# Shaping a nanobody against a DUF7832 protein

The target is a DUF7832 domain-containing protein from Cytophagales.

Target sequence: MLYDQANDHQNKEEFMDLSLTHAHTHIGVFLGWIVQNDLASEDFEDEAGLQIRHFLQRSISCCIFSELWDGTISDDMLNNEAKKFADAYYATGNYIQDYRKIFPKHECMYLVEDTWGNYKKVAKILDMRFLEWKNMNS

Starting nanobody, numbered sequentially along the chain: QVQLQESGGGLVQPGGSLRLSCAASGFDVSDRGMRWYRQAPGEEREFVAFIRGYNGKTNYADSVKGRFTISRDNGKNTLYLQMNSLKPEDTAVYFCVAKQFRRGPSWGQGTQVTVSS

This is the structural model for those sequences.
Amino acid sequence: MLYDQANDHQNKEEFMDLSLTHAHTHIGVFLGWIVQNDLASEDFEDEAGLQIRHFLQRSISCCIFSELWDGTISDDMLNNEAKKFADAYYATGNYIQDYRKIFPKHECMYLVEDTWGNYKKVAKILDMRFLEWKNMNS
Amino acid sequence: QVQLQESGGGLVQPGGSLRLSCAASGFDVSDRGMRWYRQAPGEEREFVAFIRGYNGKTNYADSVKGRFTISRDNGKNTLYLQMNSLKPEDTAVYFCVAKQFRRGPSWGQGTQVTVSS
Repeated sequence: MLYDQANDHQNKEEFMDLSLTHAHTHIGVFLGWIVQNDLASEDFEDEAGLQIRHFLQRSISCCIFSELWDGTISDDMLNNEAKKFADAYYATGNYIQDYRKIFPKHECMYLVEDTWGNYKKVAKILDMRFLEWKNMNS
Repeated sequence: QVQLQESGGGLVQPGGSLRLSCAASGFDVSDRGMRWYRQAPGEEREFVAFIRGYNGKTNYADSVKGRFTISRDNGKNTLYLQMNSLKPEDTAVYFCVAKQFRRGPSWGQGTQVTVSS
């Protein structure tokens, strides 16, 4: 299952004339959170080891990390637990909804800056949502 | 092209030690997660040990914890499995594995370890 693809966002009315790079920020934040929490599939984690190391060392940004992996979030990138979470949270539109709510002053979600401060804001919400989801499914 | 070649297998007495080597080419062992698997006769391949690419943390099957140590030498581009306190149930062909995204795993040819009196 494909949960998100950066290319699909360029067809949205809200995207306007933005560079495709702007579609990678929210995708890269989610992917970064996945690898930071050991939620990647074995195949993805093993092959992406260099890029994961660079991300965790803050040597590449969320947007760059997403670009390196074609702007995709798909089930074969996720371990079994994370796939079930993504089915309940990402596939339902709830991640995008939360992402917009975290940045209420941004007129357009694609203008959210690719910064570690913004990553941490989203990661806090992802931590909370993941814990809530685990408690309901325990 | 990813290539893996195991060596260091052999016959050893119970309680003995052996170190397996896996020479890698086509990638840097420090850039990927690397694994050891084993296959006893008539059995499916089973997980033995993992070393994570990005931080070097290790995980082991319960059956080998405290006895086996996975490590790597980046200068030689080689993965190791140090096996201590060997038991007859450790008898198997041992494989190093590089898992790949959407392309299936790359396996070495295997090296035989036999633990017998």

However plausible they seem, all structures and binding effects here are computed, not measured.

## CDR1 and CDR2 along the target's helices

Problem: What do the nanobody substitutions S30Y in CDR1 and R52Y in CDR2 do?

Solution: Predicted binding is greatly reduced. Originally, the S30 backbone hydrogen-bonds to target R53, and R52 forms salt bridges with target D38 and E45. The mutant cannot be placed reliably, perhaps because tyrosine lacks the charge those acids favor.

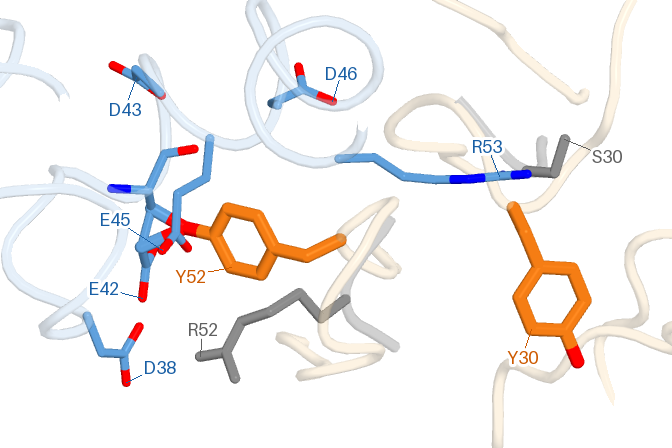
Binder R52Y and S30Y near target D38, E45 and R53, with old side chains gray, new ones orange and target residues blue. These views use one predicted model apiece and draw its polar contacts as dashes; some don't hold up in repeat predictions, and the text doesn't count them.

Problem: How do R32H in CDR1 and Y54W in CDR2 fare?

Solution: This mutant is expected to be a stronger binder and becomes the running best. H32 rests against target E47 as well as D46. W54 trades a hydrogen bond to target D38 for one to E45, and adds G49 to its packing. Broader packing at either position may outweigh the backbone hydrogen bonds lost by binder S30, D31 and G53.

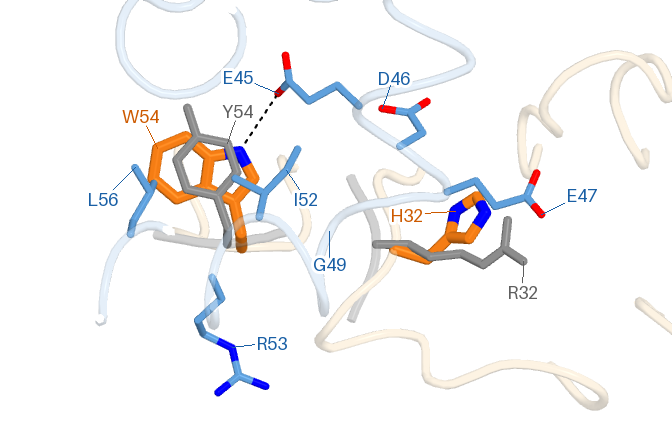
Binder Y54W and R32H beside target E45, D46, E47 and G49.

Problem: What about D31Y in CDR1 with R102W in CDR3?

Solution: By the model, binding is far less likely. Binder D31 pairs with target R53, and binder R102 with target D76. Neutral rings can keep neither salt bridge, which may explain why no convincing complex emerges.

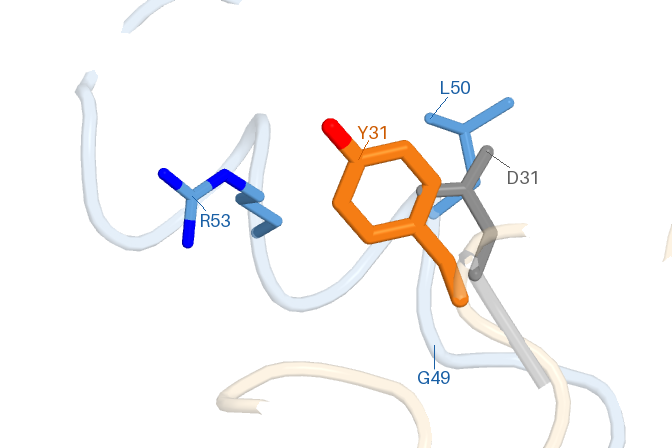
Binder D31Y near target G49, L50 and R53.

Problem: Can R52W in CDR2 and R103N in CDR3 replace two arginines?

Solution: The mutant is expected to be a much weaker binder. R52 pairs with target D38 and E45, and R103 with target E47. The new pose is uncertain, but removing positive charge opposite these acids is a plausible cause.

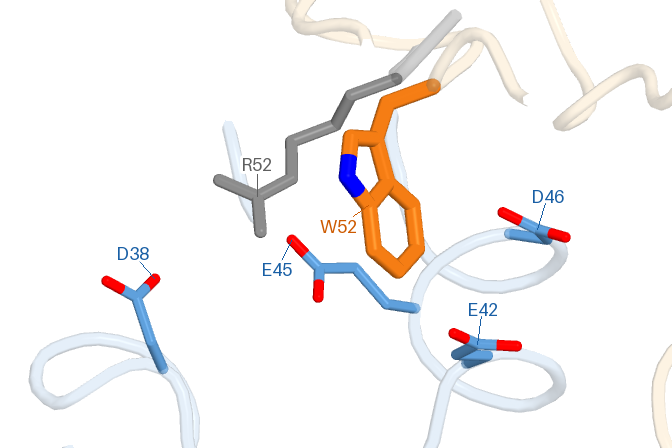
Binder R52W near target D38, E42, E45 and D46.

Problem: What follows from D31N and G33S, both in CDR1?

Solution: Predicted binding is reduced. N31 gives up the salt bridge to target R53 and the packing against L50. S33 hydrogen-bonds to target D46 and touches E42, but binder R35 loses its salt bridge to that same D46. The lost charge pairs probably outweigh the gains.

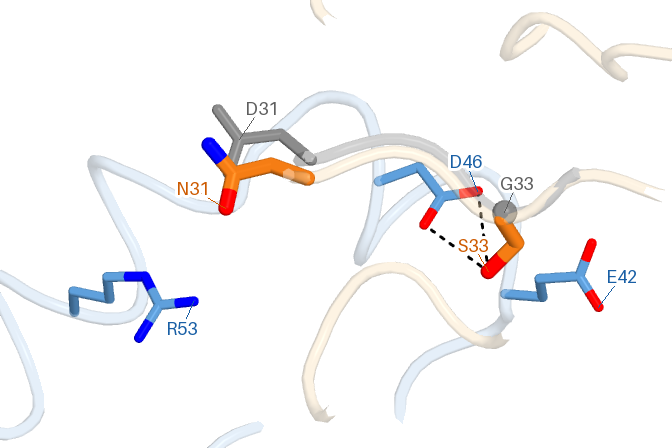
Binder D31N and G33S near target E42, D46 and R53, with the old binder laid onto the new pose.

Problem: How does G33N behave alone?

Solution: It is far inferior by the score. Binder G33 lies close enough to target D46 for their backbones to hydrogen-bond. Asparagine finds no dependable fit, suggesting little room for a side chain.

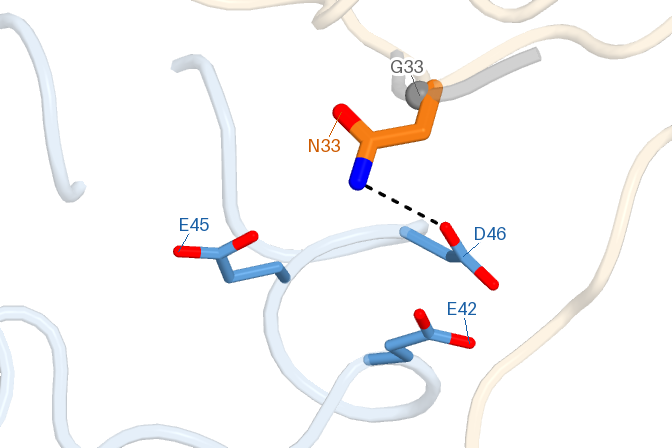
Binder G33N near target E42, E45 and D46.

Problem: What happens when W54H shrinks the ring in CDR2?

Solution: Predicted binding is improved, and H54 joins the running best. Histidine still packs against target E45, G49, I52 and R53, but loses tryptophan's contact with L56 and hydrogen bond to E45. The contacts do not explain the gain.

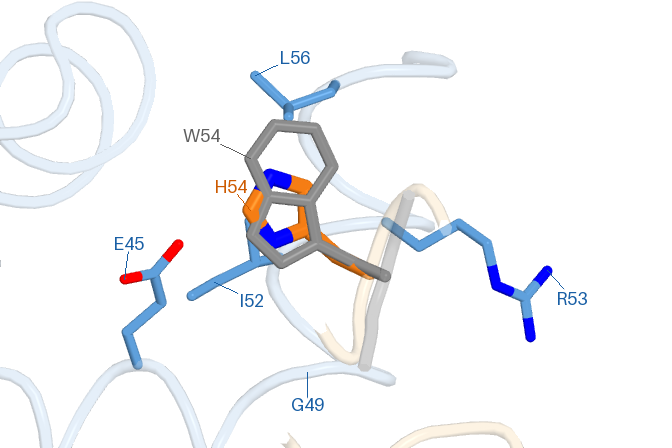
Binder W54H among target E45, G49, I52, R53 and L56.

## CDR3 and its neighboring loops at the acidic surface

Problem: Do the conservative substitutions S30N in CDR1 and K99R in CDR3 matter?

Solution: The mutant is more likely to bind, by the model, and becomes the running best. K99 forms a salt bridge with target E42, while arginine's broader charged group reaches D43 too. Backbone hydrogen bonds appear from binder N30, G53 and H54 to target R53, and from binder D31 to target L50, although binder R35 loses its bridge to target E42. Either substitution could be responsible.

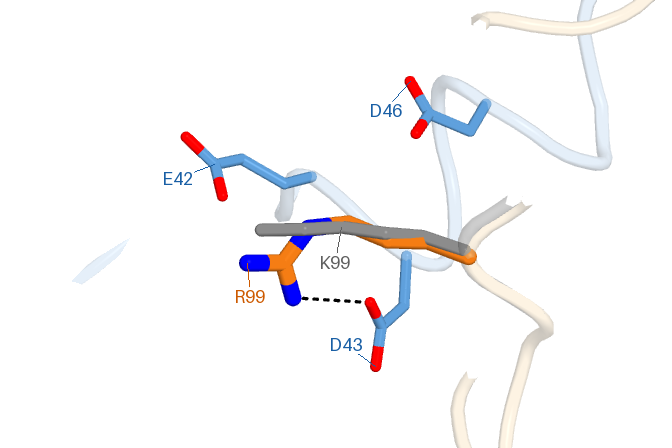
Binder K99R beside target E42, D43 and D46.

Problem: What do D31L in CDR1 and G53D in CDR2 bring?

Solution: A much weaker binder is expected. Leucine cannot keep the D31 salt bridge to target R53, and aspartate may crowd the spot where the G53 backbone bonds to that arginine. No clear arrangement emerges to check either idea.

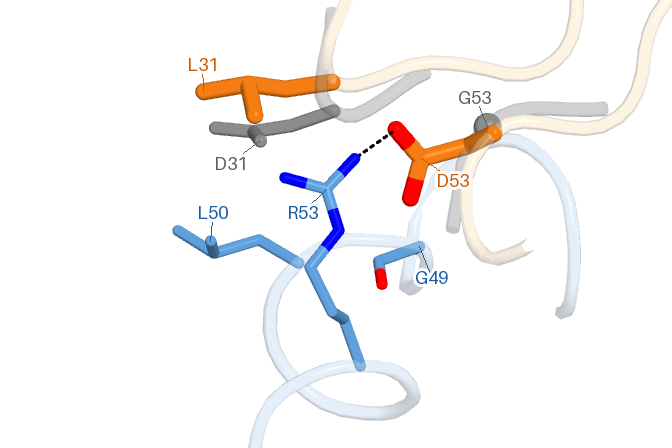
Binder D31L and G53D near target G49, L50 and R53.

Problem: How does CDR3 respond to R99K with F101Y?

Solution: Predicted binding is sharply reduced, with no trustworthy pose. Binder F101 nestles among target D43, F44, E47, W69, D76 and M77, where an added hydroxyl may fit poorly. Earlier designs dock with K99, so suspicion falls mainly on tyrosine, though it is not tested alone.

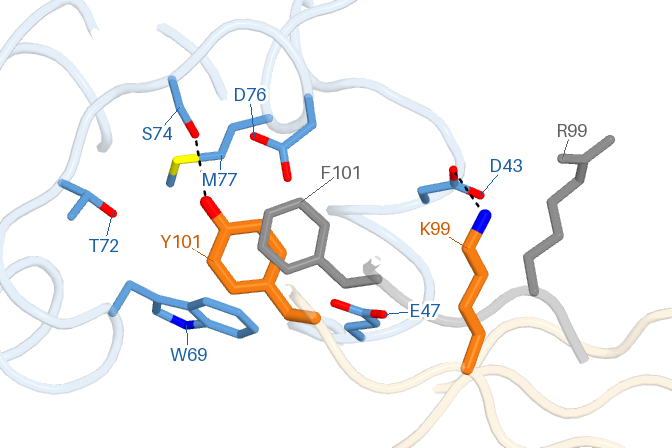
Binder F101Y and R99K near target D43, E47, W69 and M77.

Problem: Does the nonpolar G33V suit CDR1?

Solution: The model makes this mutant far less likely to bind and leaves its position unresolved. Branched valine probably obstructs the close backbone approach that glycine makes to target D46.

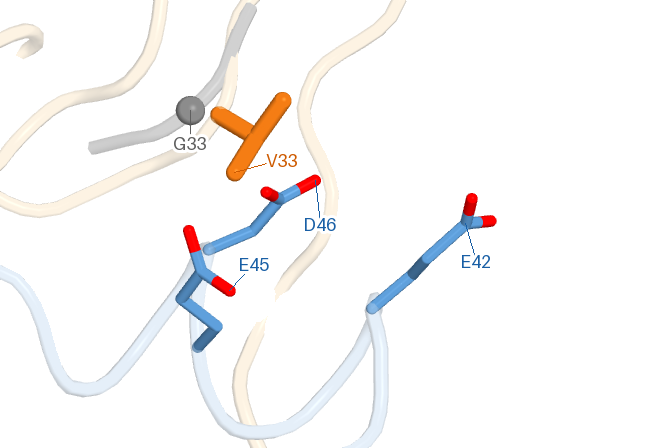
Binder G33V, laid onto the earlier design's pose, near target E42, E45 and D46.

Problem: What if G33D in CDR1 accompanies F101Y in CDR3?

Solution: The pair is far inferior by the score and yields no credible complex. Aspartate would bring bulk and negative charge beside target D46, while tyrosine adds a polar group to the ring lying against target F44, W69 and M77. Either could be costly.

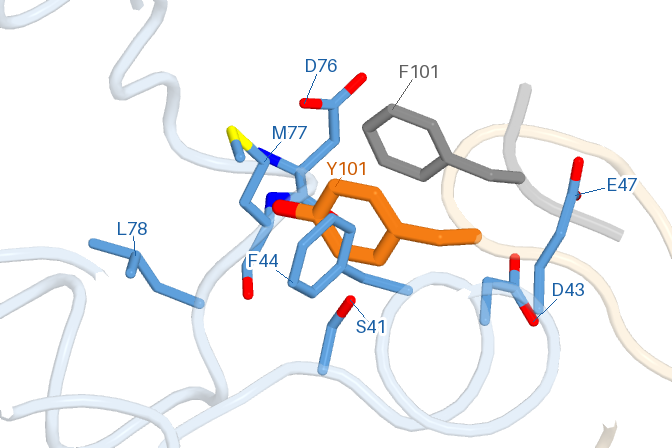
Binder F101Y, laid onto the earlier design's pose, near target F44, E47, D76 and M77.

Problem: What comes of moving a negative charge from CDR1 to CDR3 with D31N and Q100E?

Solution: The mutant is expected to be a weaker binder. N31 still touches target L50, but its link to target R53 is only a hydrogen bond, and its backbone bonds to G49 and L50 disappear. Binder H32 also loses its bond to target D46. Binder position 100 only grazes target D43 and E47 either way, so D31N seems the likelier cause, though E100 could add repulsion.

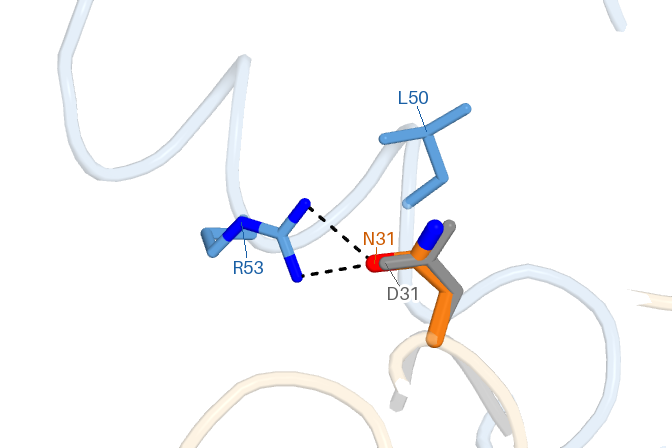
Binder D31N beside target L50 and R53.

Problem: How does the longer, flexible side chain of G33E fare?

Solution: Predicted binding is greatly reduced, and the placement becomes unreliable. Where glycine bonds to the backbone of target D46, glutamate likely meets both crowding and repulsion.

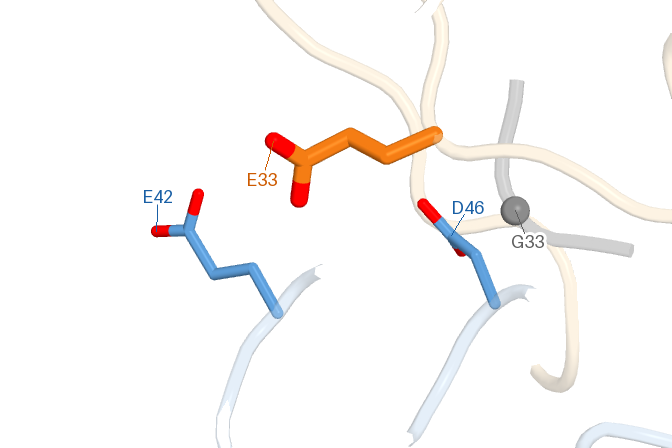
Binder G33E near target E42 and D46.

## Charged and aromatic residues across the loops

Problem: What is the effect of R102F and R103A in CDR3?

Solution: Binding is much less likely, by the model. R102 hydrogen-bonds to target S74 and pairs with D76, while R103 pairs with target E47. Nonpolar replacements can do none of this, which may be why no firm pose is found.

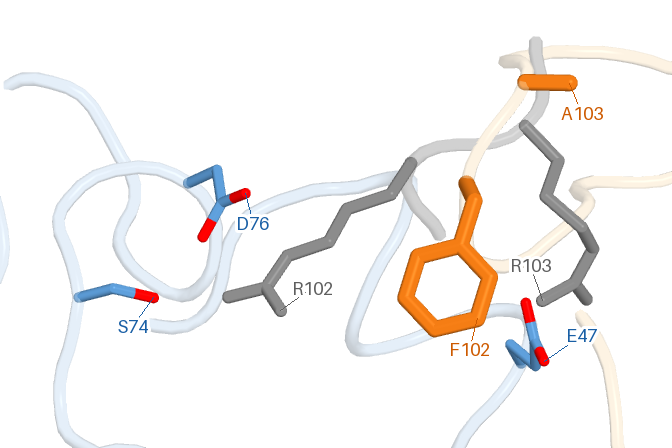
Binder R102F and R103A, laid onto the earlier design's pose, near target E47, S74 and D76.

Problem: How do D31S in CDR1 and R99P in CDR3 compare with the running best?

Solution: The mutant is far inferior by the score, and its docking is uncertain. Serine removes the charge facing target R53. Proline removes the one facing target E42 and D43, and may also distort CDR3.

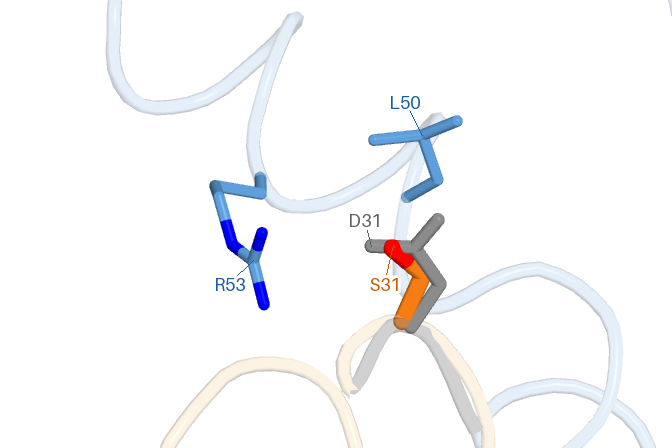
Binder D31S near target L50 and R53.

Problem: What do D28L and the reversion H32R do in CDR1?

Solution: Predicted binding is essentially unchanged, and the running best stays. Binder position 28 makes no lasting target contact either way. R32 still packs against target D46 but loses histidine's hydrogen bond there and its contact with E47. Binder D31 loses a backbone bond to target G49, while binder H54 gains packing against target L56, perhaps offsetting the losses.

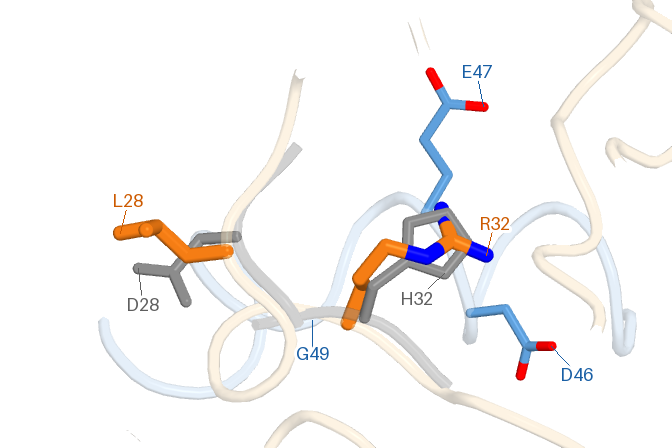
Binder H32R and D28L with target D46, E47 and G49.

Problem: What results from R52F in CDR2 with F101Q in CDR3?

Solution: A much weaker binder is expected, with no well-defined complex. F52 cannot form arginine's salt bridge with target E45, and polar Q101 is probably a poor substitute for a ring against target F44, W69 and M77.

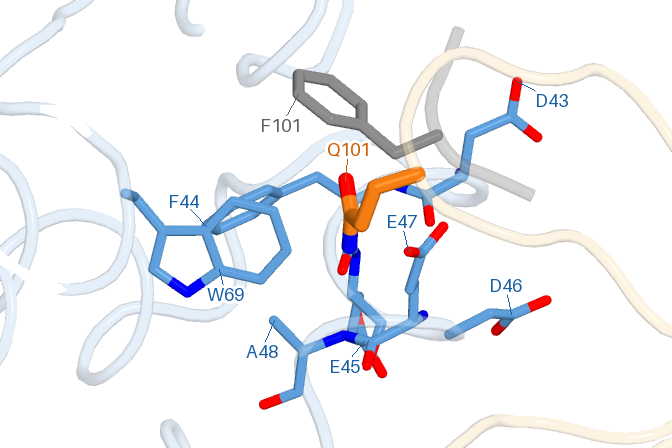
Binder F101Q, laid onto the earlier design's pose, near target D43, F44, E47 and W69.

## The whole interface

The overall best carries S30N, R32H, Y54H and K99R. Its modelled interface is confident, and it is expected to be a much stronger binder than the start.

Final sequence: QVQLQESGGGLVQPGGSLRLSCAASGFDVNDHGMRWYRQAPGEEREFVAFIRGHNGKTNYADSVKGRFTISRDNGKNTLYLQMNSLKPEDTAVYFCVARQFRRGPSWGQGTQVTVSS

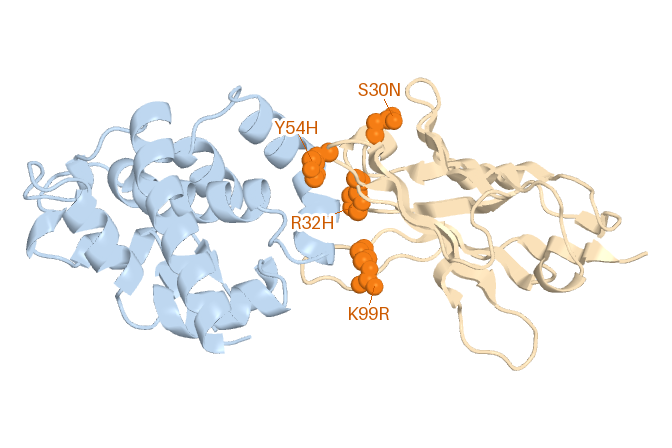
The final complex, with the target pale blue, the binder pale orange and side chains that differ from the start as orange spheres.

The predictions favor a binder that meets this acidic surface with arginines: R35, R52, R99, R102 and R103 face target D46, E45, E42/D43, D76 and E47, respectively. Target R53 calls for the opposite charge, supplied by binder D31, along with hydrogen bonds from the CDR1 and CDR2 backbones.

They also favor phenylalanine at binder position 101, against target F44, W69 and M77, and histidine over tryptophan at binder position 54. Binder position 32 appears to accept histidine or arginine.

The clearest thing to avoid is replacing binder G33, which lies backbone to backbone with target D46. Neutralizing binder D31 or the tested salt-bridging arginines, or making F101 more polar, is also disfavored, although that evidence comes only from paired substitutions.